Interviewer: The target is a phage integrase SAM-like domain-containing protein from Bacteroidota, possibly just one domain of it. Its sequence is: MAGTFQKNTLIRYRNIRDLYLQHKTEDIPDTVVLRKYIYPIHAISRTTLNTILNTQIDKELLKFSTNGR

The starting binder is an antibody Fv: VH: QVQLVQSGAEVKKPGASVKVSCKASGYTLYYSLINWMRQAPGQGLEWMGWIHKRINFETYADKFQGRVTFTLDTSISTAYMELSRLRSDDTAVYYCARKSREDTPGLHYWGQGTLVTVSS VL: DVVMTQSPLSLPVTLGQPASISCRSSQSLYYPYNGNSLHWYLQKPGQSPQLLIYLVSNRESGVPDRFSGSGSGTDFTLKISRVEAEDVGVYYCMQSFQPPYTFGQGTKLEIK

Predicted structure:
């Protein structure tokens, strides 16, 4: 992706990623994690979850701490 | 049965690096969120960060940023924590841990710990 | 960061007597479906931490029923109805609500 992220979008993405990571195991499918633990709070699609999981959120957030210098 | 077995104790000099291994038995690390903690002698537990292979992601607690690196080698089911530019206050027992495979939160499985001693 | 504050930090107890440990978080630990993401660990001398209670009040398999947990939001309690010699160690509360995962300072339980 050639565009830039807004800081608040990255914070939301981080929160969603962290929920996914906290519940995901070998025995719990992504669809179950999304339906039970993410969707009730954030109402996102499977496609949006995949986008979030493939985003370098922490690296992008560091740009906001360095860009203000 | 998930079991985490860590490498043995290390004695290091200030300025050196240490690499602690954490081998998971019976399961692949691909879907595992491996957490690293440490505990200085007589002190409490401190979370250092975590790593997950599937999303190629690691996070380090702020105080360790720039000095710690987590890696995973899923072919041998082993996680690694490397801490560089060691100081005497890095003397601690280092732990790897993960949650249960069941739908229960918390850090269910812990390695036995690896003592790293940093002394001149 | 979520700050976890335990009290007391030192807890000498007579064998057979009850013990109570308090843990307070700097923010609510509640999620829908999860409940409160607060867990209790015991670290016996020379051992790694072991999970006692997850999600406030659920005993891990093999944990004696003299251990119980309660609380919600920001205030949580671990109780031991009758302390036994094998209960000696340091007790930690931990939040898994959000990273960084944080622990209380620990409560060292000793038999006096």
């Amino acid at each position: 992706m050639a565009g830039t992220f807004q800081k608040n979008t990255l914070i939301r993405y981080r929160n969603i990623r962290d929920l996914y990571l906290q519940h995901k195991t070998e025995d719990i499918p992504d669809t179950v994690v999304l339906r039970k633990y993410i969707y009730p709070i954030h109402a996102i699609s499977r496609t949006t979850l995949n986008t979030i999981l493939n985003t370098q959120i922490d690296k992008e957030l560091l740009k906001f701490s360095t860009n203000g210098r | 049965q998930v079991q985490l077995v860590q490498s043995g104790a290390e004695v290091k000099k200030p300025g050196a690096s240490v690499k602690v291994s954490c081998k998971a038995s019976g399961y692949t690390l691909y879907y595992s969120l491996i957490n690293w903690m440490r505990q200085a002698p007589g002190q409490g537990l401190e979370w250092m960060g975590w790593i997950h292979k599937r999303i190629n992601f690691e996070t380090y607690a702020d105080k360790f940023q720039g000095r710690v690196t987590f890696t995973l080698d899923t072919s041998i089911s082993t996680a690694y924590m490397e801490l560089s530019r060691l100081r005497s206050d890095d003397t601690a027992v280092y732990y790897c841990a993960r949650k249960s495979r069941e739908d229960t939160p918390g850090l269910h499985y812990w390695g036995q710990g690896t003592l790293v001693t940093v002394s001149s | 960061d979520v700050v976890m504050t335990q009290s007391p930090l030192s807890l000498p107890v007579t064998l057979g007597q009850p013990a109570s440990i308090s843990c307070r978080s700097s923010q609510s630990l509640y999620y829908p479906y999860n409940g409160n993401s607060l867990h209790w660990y015991l670290q016996k001398p020379g051992q790694s931490p072991q999970l006692l209670i997850y999600l406030v009040s659920n005993r891990e398999s093999g944990v004696p029923d003299r251990f119980s947990g309660s609380g919600s939001g920001t205030d949580f309690t671990l109780k031991i109805s009758r302390v036994e010699a094998e209960d000696v160690g340091v007790y930690y509360c931990m939040q898994s609500f959000q990273p960084p995962y944080t622990f209380g300072q620990g409560t060292k339980l000793e038999i006096k």

Where does it sit on the target?

Designer: Across several helices and the loop from K24 to I28, a surface mixing hydrophobic side chains with charged and polar ones. Numbering is sequential along each chain and follows no antibody scheme. All structures and outcomes here are computed, with no experimental confirmation.

Interviewer: Is the heavy-chain H52F variant predicted to be a stronger binder?

Designer: Yes, stronger. In CDR-H2, histidine touches target L21, while phenylalanine also reaches Y20 and K24. A larger, less polar ring probably suits this patch, even though heavy-chain R54 loses its hydrogen bond to target Y20. This variant becomes the template, the best design so far, on which the next substitution is made and judged.

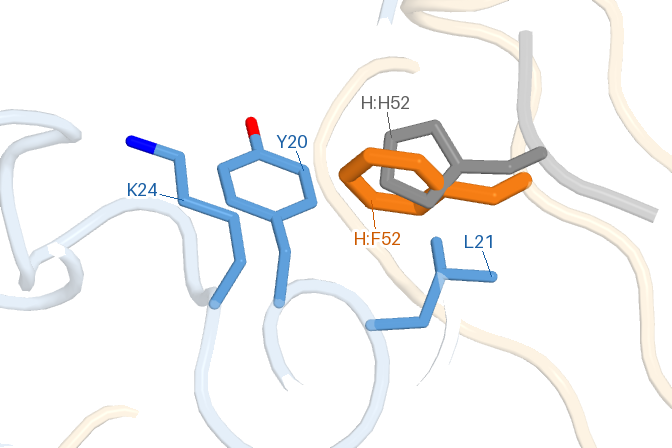
Heavy-chain H52F, with the old side chain gray, the new one orange, and target Y20, L21 and K24 blue. Here and below, any dashes link polar atoms that lie close in one sampled model; the text follows the consensus of the predictions, so the two can differ.

Interviewer: Does the light-chain Q98N variant hold the target more tightly in the prediction?

Designer: Seemingly not; its modelled grip stays similar. This CDR-L3 glutamine only grazes target Q22, so little seems lost when the shorter asparagine makes no lasting contact. The template keeps glutamine.

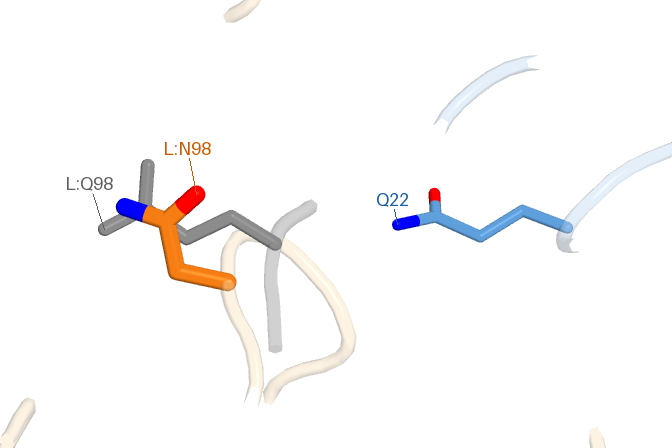
Light-chain Q98N beside target Q22.

Interviewer: Does heavy-chain R101K weaken the predicted interaction?

Designer: No, it is essentially unaffected. At this CDR-H3 position, lysine keeps the backbone hydrogen bond to target T25 and still lies against E26 and D27. Arginine's salt bridges to those acids disappear, suggesting they contribute little. Arginine stays.

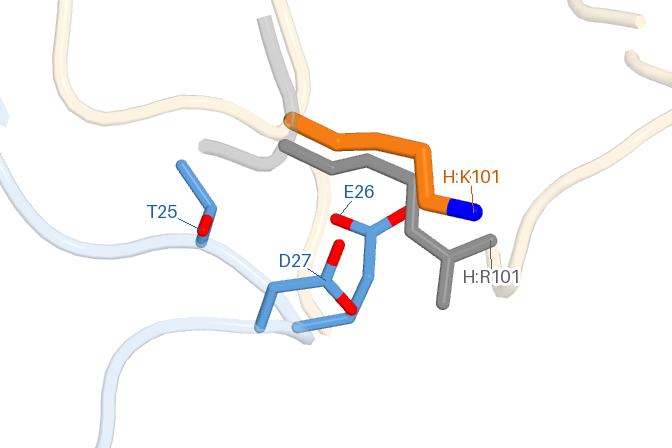
Heavy-chain R101K with target T25, E26 and D27.

Interviewer: Is the heavy-chain F52Y variant expected to bind more strongly?

Designer: No, it is predicted to bind about as well. Tyrosine keeps target L21 but loses Y20 and K24, while heavy-chain R54 regains its hydrogen bond. A six-membered ring against target L21 may therefore matter more than the extra contacts. The template keeps phenylalanine.

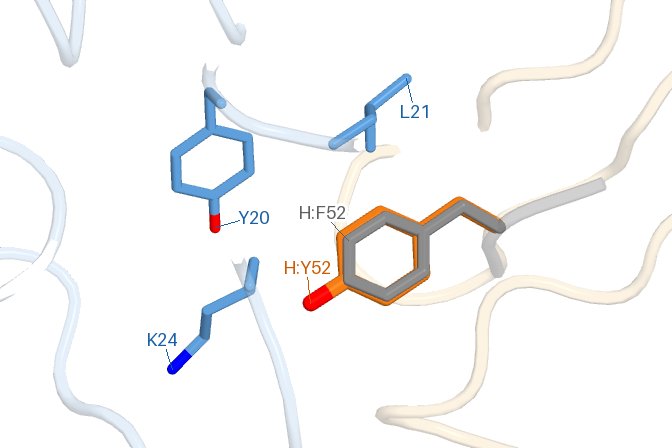
Heavy-chain F52Y with target Y20, L21 and K24.

Interviewer: Does light-chain S37L give a tighter modelled hold?

Designer: Seemingly yes. Serine at this CDR-L1 position has no stable partner, whereas leucine reaches target Q22, which also gains a hydrogen bond from light-chain S96. Leucine plausibly fills a gap and steadies the glutamine. It joins the template.

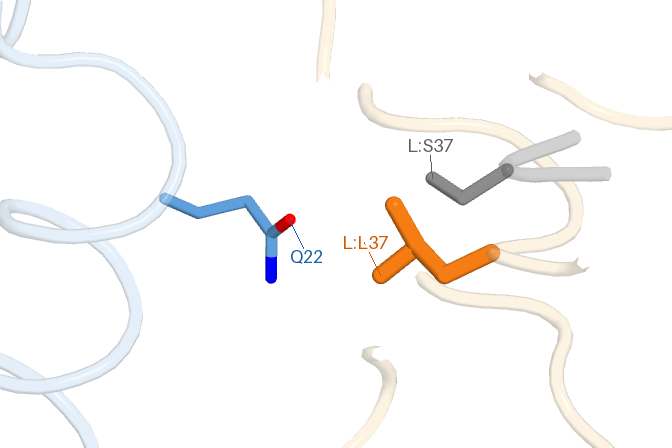
Light-chain S37L beside target Q22.

Interviewer: Does light-chain N34S weaken the computed interaction?

Designer: No, the computed interaction tightens. Serine preserves this CDR-L1 position's hydrogen bond to target H23 but gives up asparagine's packing against H23 and Y37. Light-chain P32 also gains contact with target I41, so the smaller side chain may let the loop settle better. Serine is carried forward.

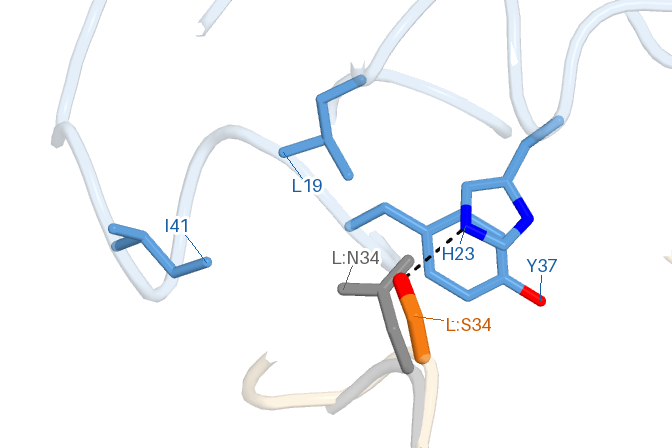
Light-chain N34S with target L19, H23, Y37 and I41.

Interviewer: Is the heavy-chain K99I variant predicted to be a stronger binder?

Designer: No, a weaker one. Both residues rest against target T25 from CDR-H3, but heavy-chain S32 loses a hydrogen bond to target E26. Isoleucine branches close to the backbone and may disturb neighbours that flexible lysine accommodates. Lysine stays.

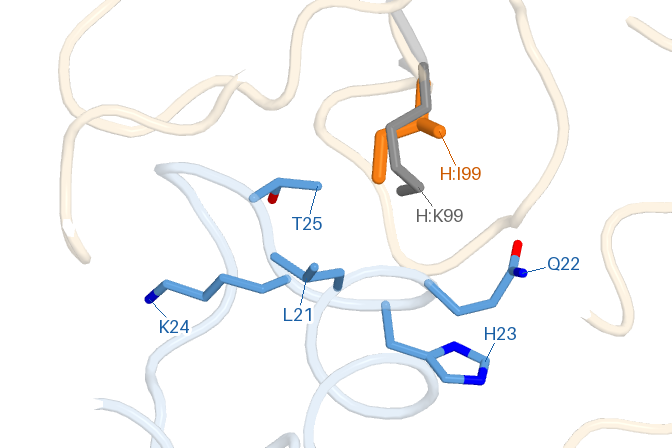
Heavy-chain K99I with target residues L21 through T25.

Interviewer: Does the light-chain S34Y variant hold on more tightly in the prediction?

Designer: Seemingly not; its predicted grip loosens greatly. Serine hydrogen-bonds to target H23, but the tyrosine variant cannot be placed reliably, so its contacts are unknown. Crowding is a reasonable guess, since serine, asparagine and tyrosine fare worse in order of size. The template keeps serine.

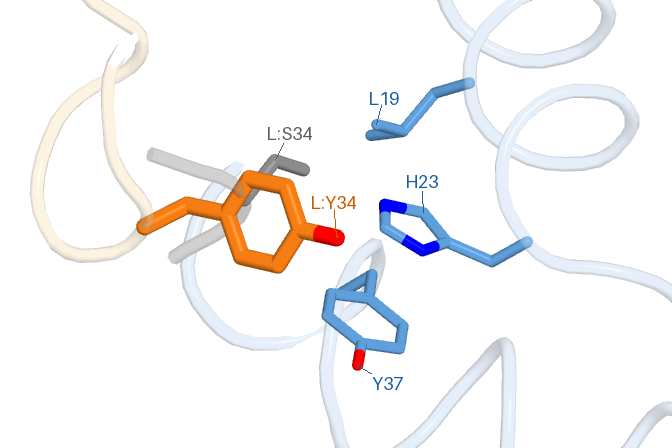
Light-chain S34Y, laid onto the template's pose, with target L19, H23 and Y37.

Interviewer: Does light-chain Y31R weaken the modelled interaction?

Designer: Yes, it does. This CDR-L1 tyrosine spans target L19 and I41, while arginine keeps only L19. A flexible, charged side chain is probably a poorer cover for that hydrophobic pair than a ring. Tyrosine stays.

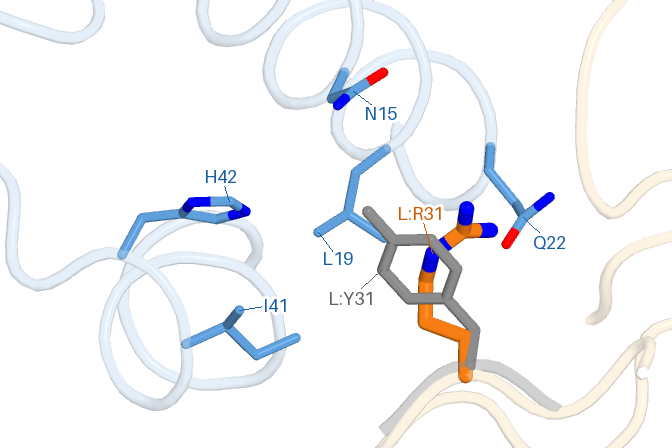
Light-chain Y31R with target N15, L19, Q22, I41 and H42.

Interviewer: Is the heavy-chain E102H variant expected to be a stronger binder?

Designer: No, its predicted binding is about the same. Glutamate in CDR-H3 only brushes target T25 and I28. Histidine makes backbone hydrogen bonds with target H23, T25 and D27, hydrogen-bonds to Y37 and lies against I28 and K36. However, heavy-chain S32 and R101 lose their hydrogen bonds to the target loop, so gains and losses may cancel. The template is unchanged.

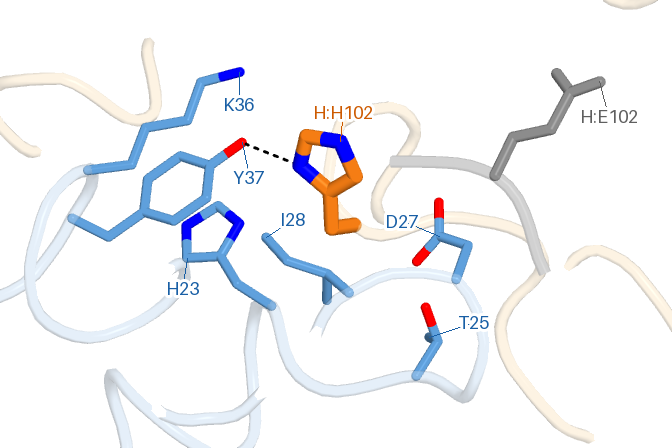
Heavy-chain E102H, with the old binder laid onto the new pose, near target H23, T25, D27, I28, K36 and Y37.

Interviewer: Does light-chain Y101E tighten the computed hold?

Designer: Seemingly not; the computed grip stays similar. In the template, this CDR-L3 tyrosine hardly reaches target Q22, and glutamate finds no consistent partner. The position looks peripheral, and tyrosine remains.

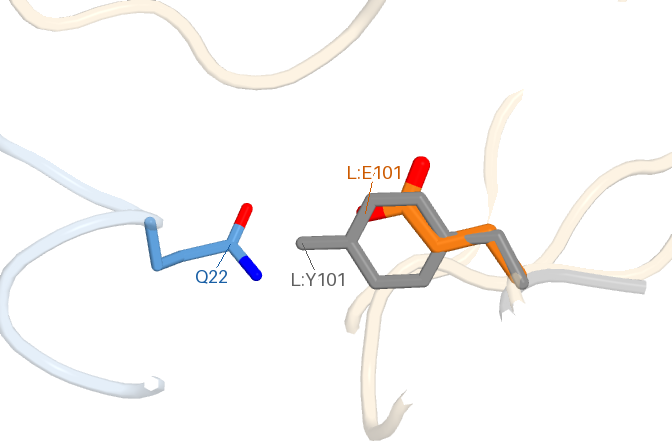
Light-chain Y101E beside target Q22.

Interviewer: Does light-chain P99L weaken the predicted interaction?

Designer: Yes, it weakens it. Proline sits against target D18, which leucine only skims, and heavy-chain T59 loses its hydrogen bond to target D58. Proline's rigid ring may hold CDR-L3 in a shape that fits. The template retains it.

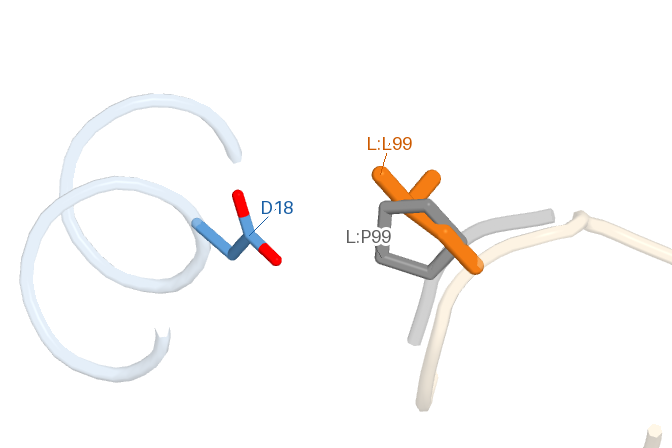
Light-chain P99L beside target D18.

Interviewer: Is the heavy-chain R98Q variant a stronger binder in the prediction?

Designer: No, it is expected to bind about as well. At the base of CDR-H3, glutamine loses arginine's salt bridge to target E26. That acid also loses its hydrogen bond with heavy-chain S32 but gains new ones with heavy-chain T28, which may compensate. Arginine stays.

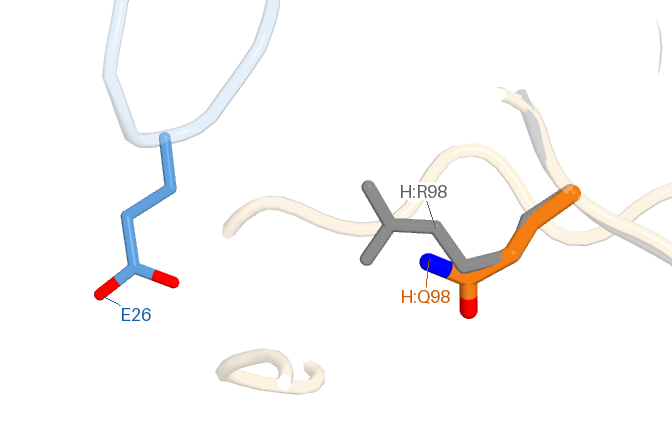
Heavy-chain R98Q beside target E26.

Interviewer: Is the heavy-chain I55Y variant modelled as holding on more tightly?

Designer: Seemingly yes. Isoleucine in CDR-H2 touches only target L53. Tyrosine adds Y20 and N54 and hydrogen-bonds to D30, while neighbouring heavy-chain rings gain packing. Heavy-chain R54 loses its salt bridge to target D30 but also escapes the like charge of target K24. A long ring with a polar tip appears to suit this mixed surface. It enters the template.

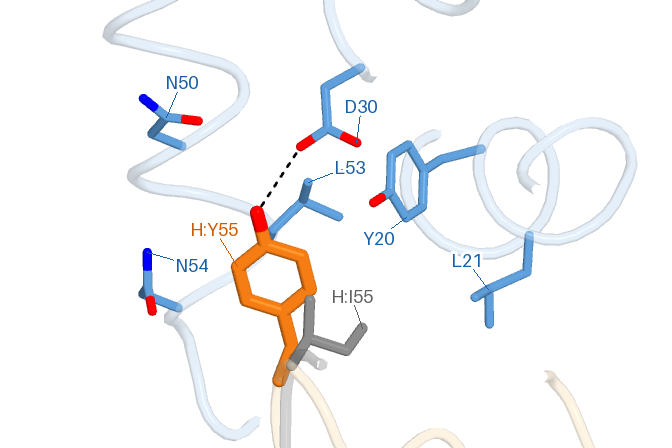
Heavy-chain I55Y with target Y20, L21, D30, N50, L53 and N54.

Interviewer: Does heavy-chain R101F weaken the computed interaction?

Designer: No, it is essentially unaffected. Phenylalanine loses arginine's contacts with target D27, including the salt bridge, but still touches E26. The backbone hydrogen bond to target T25 survives, as with lysine, which may explain the tolerance. Arginine remains.

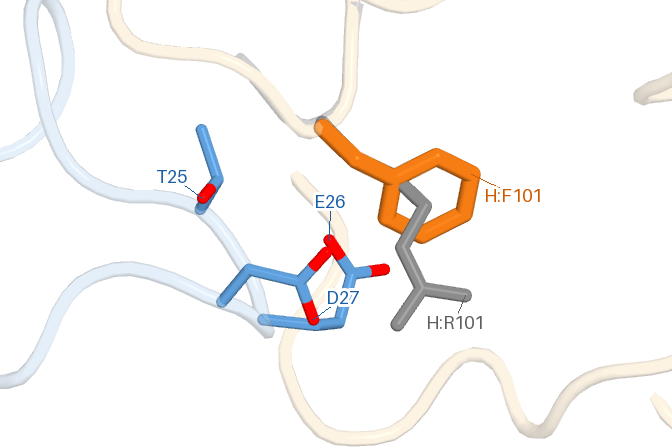
Heavy-chain R101F with target T25, E26 and D27.

Interviewer: Which design ranks best overall?

Designer: The one combining heavy-chain H52F and I55Y with light-chain N34S and S37L. It is predicted to bind far better than the start, with a confidently modelled interface. Its sequence is: VH: QVQLVQSGAEVKKPGASVKVSCKASGYTLYYSLINWMRQAPGQGLEWMGWIFKRYNFETYADKFQGRVTFTLDTSISTAYMELSRLRSDDTAVYYCARKSREDTPGLHYWGQGTLVTVSS VL: DVVMTQSPLSLPVTLGQPASISCRSSQSLYYPYSGNLLHWYLQKPGQSPQLLIYLVSNRESGVPDRFSGSGSGTDFTLKISRVEAEDVGVYYCMQSFQPPYTFGQGTKLEIK

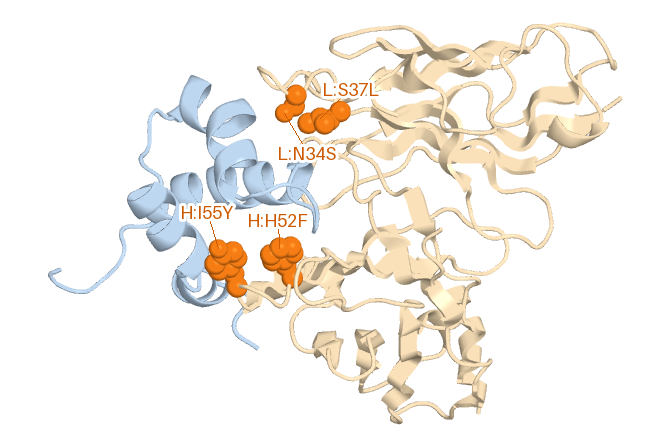
The whole final complex, with the target pale blue, the binder pale orange, and side chains that differ from the start as orange spheres.

Interviewer: What does this target want from a binder?

Designer: The predictions favor aromatic rings over its hydrophobic patches. That means phenylalanine or tyrosine at heavy-chain 52 against target L21, tyrosine at heavy-chain 55 reaching target Y20, L53 and D30, and tyrosine at light-chain 31 across target L19 and I41. They also favor leucine at light-chain 37 beside target Q22, and a small hydrogen-bonding residue at light-chain 34 facing target H23.

The salt bridges from heavy-chain 98 and 101 to the target's acidic loop look dispensable when changed one position at a time, and extra contacts at heavy-chain 102 bring no clear gain. The predictions favor keeping heavy-chain K99 over isoleucine and light-chain P99 over leucine, and avoiding arginine at light-chain 31 and, above all, a bulky ring at light-chain 34.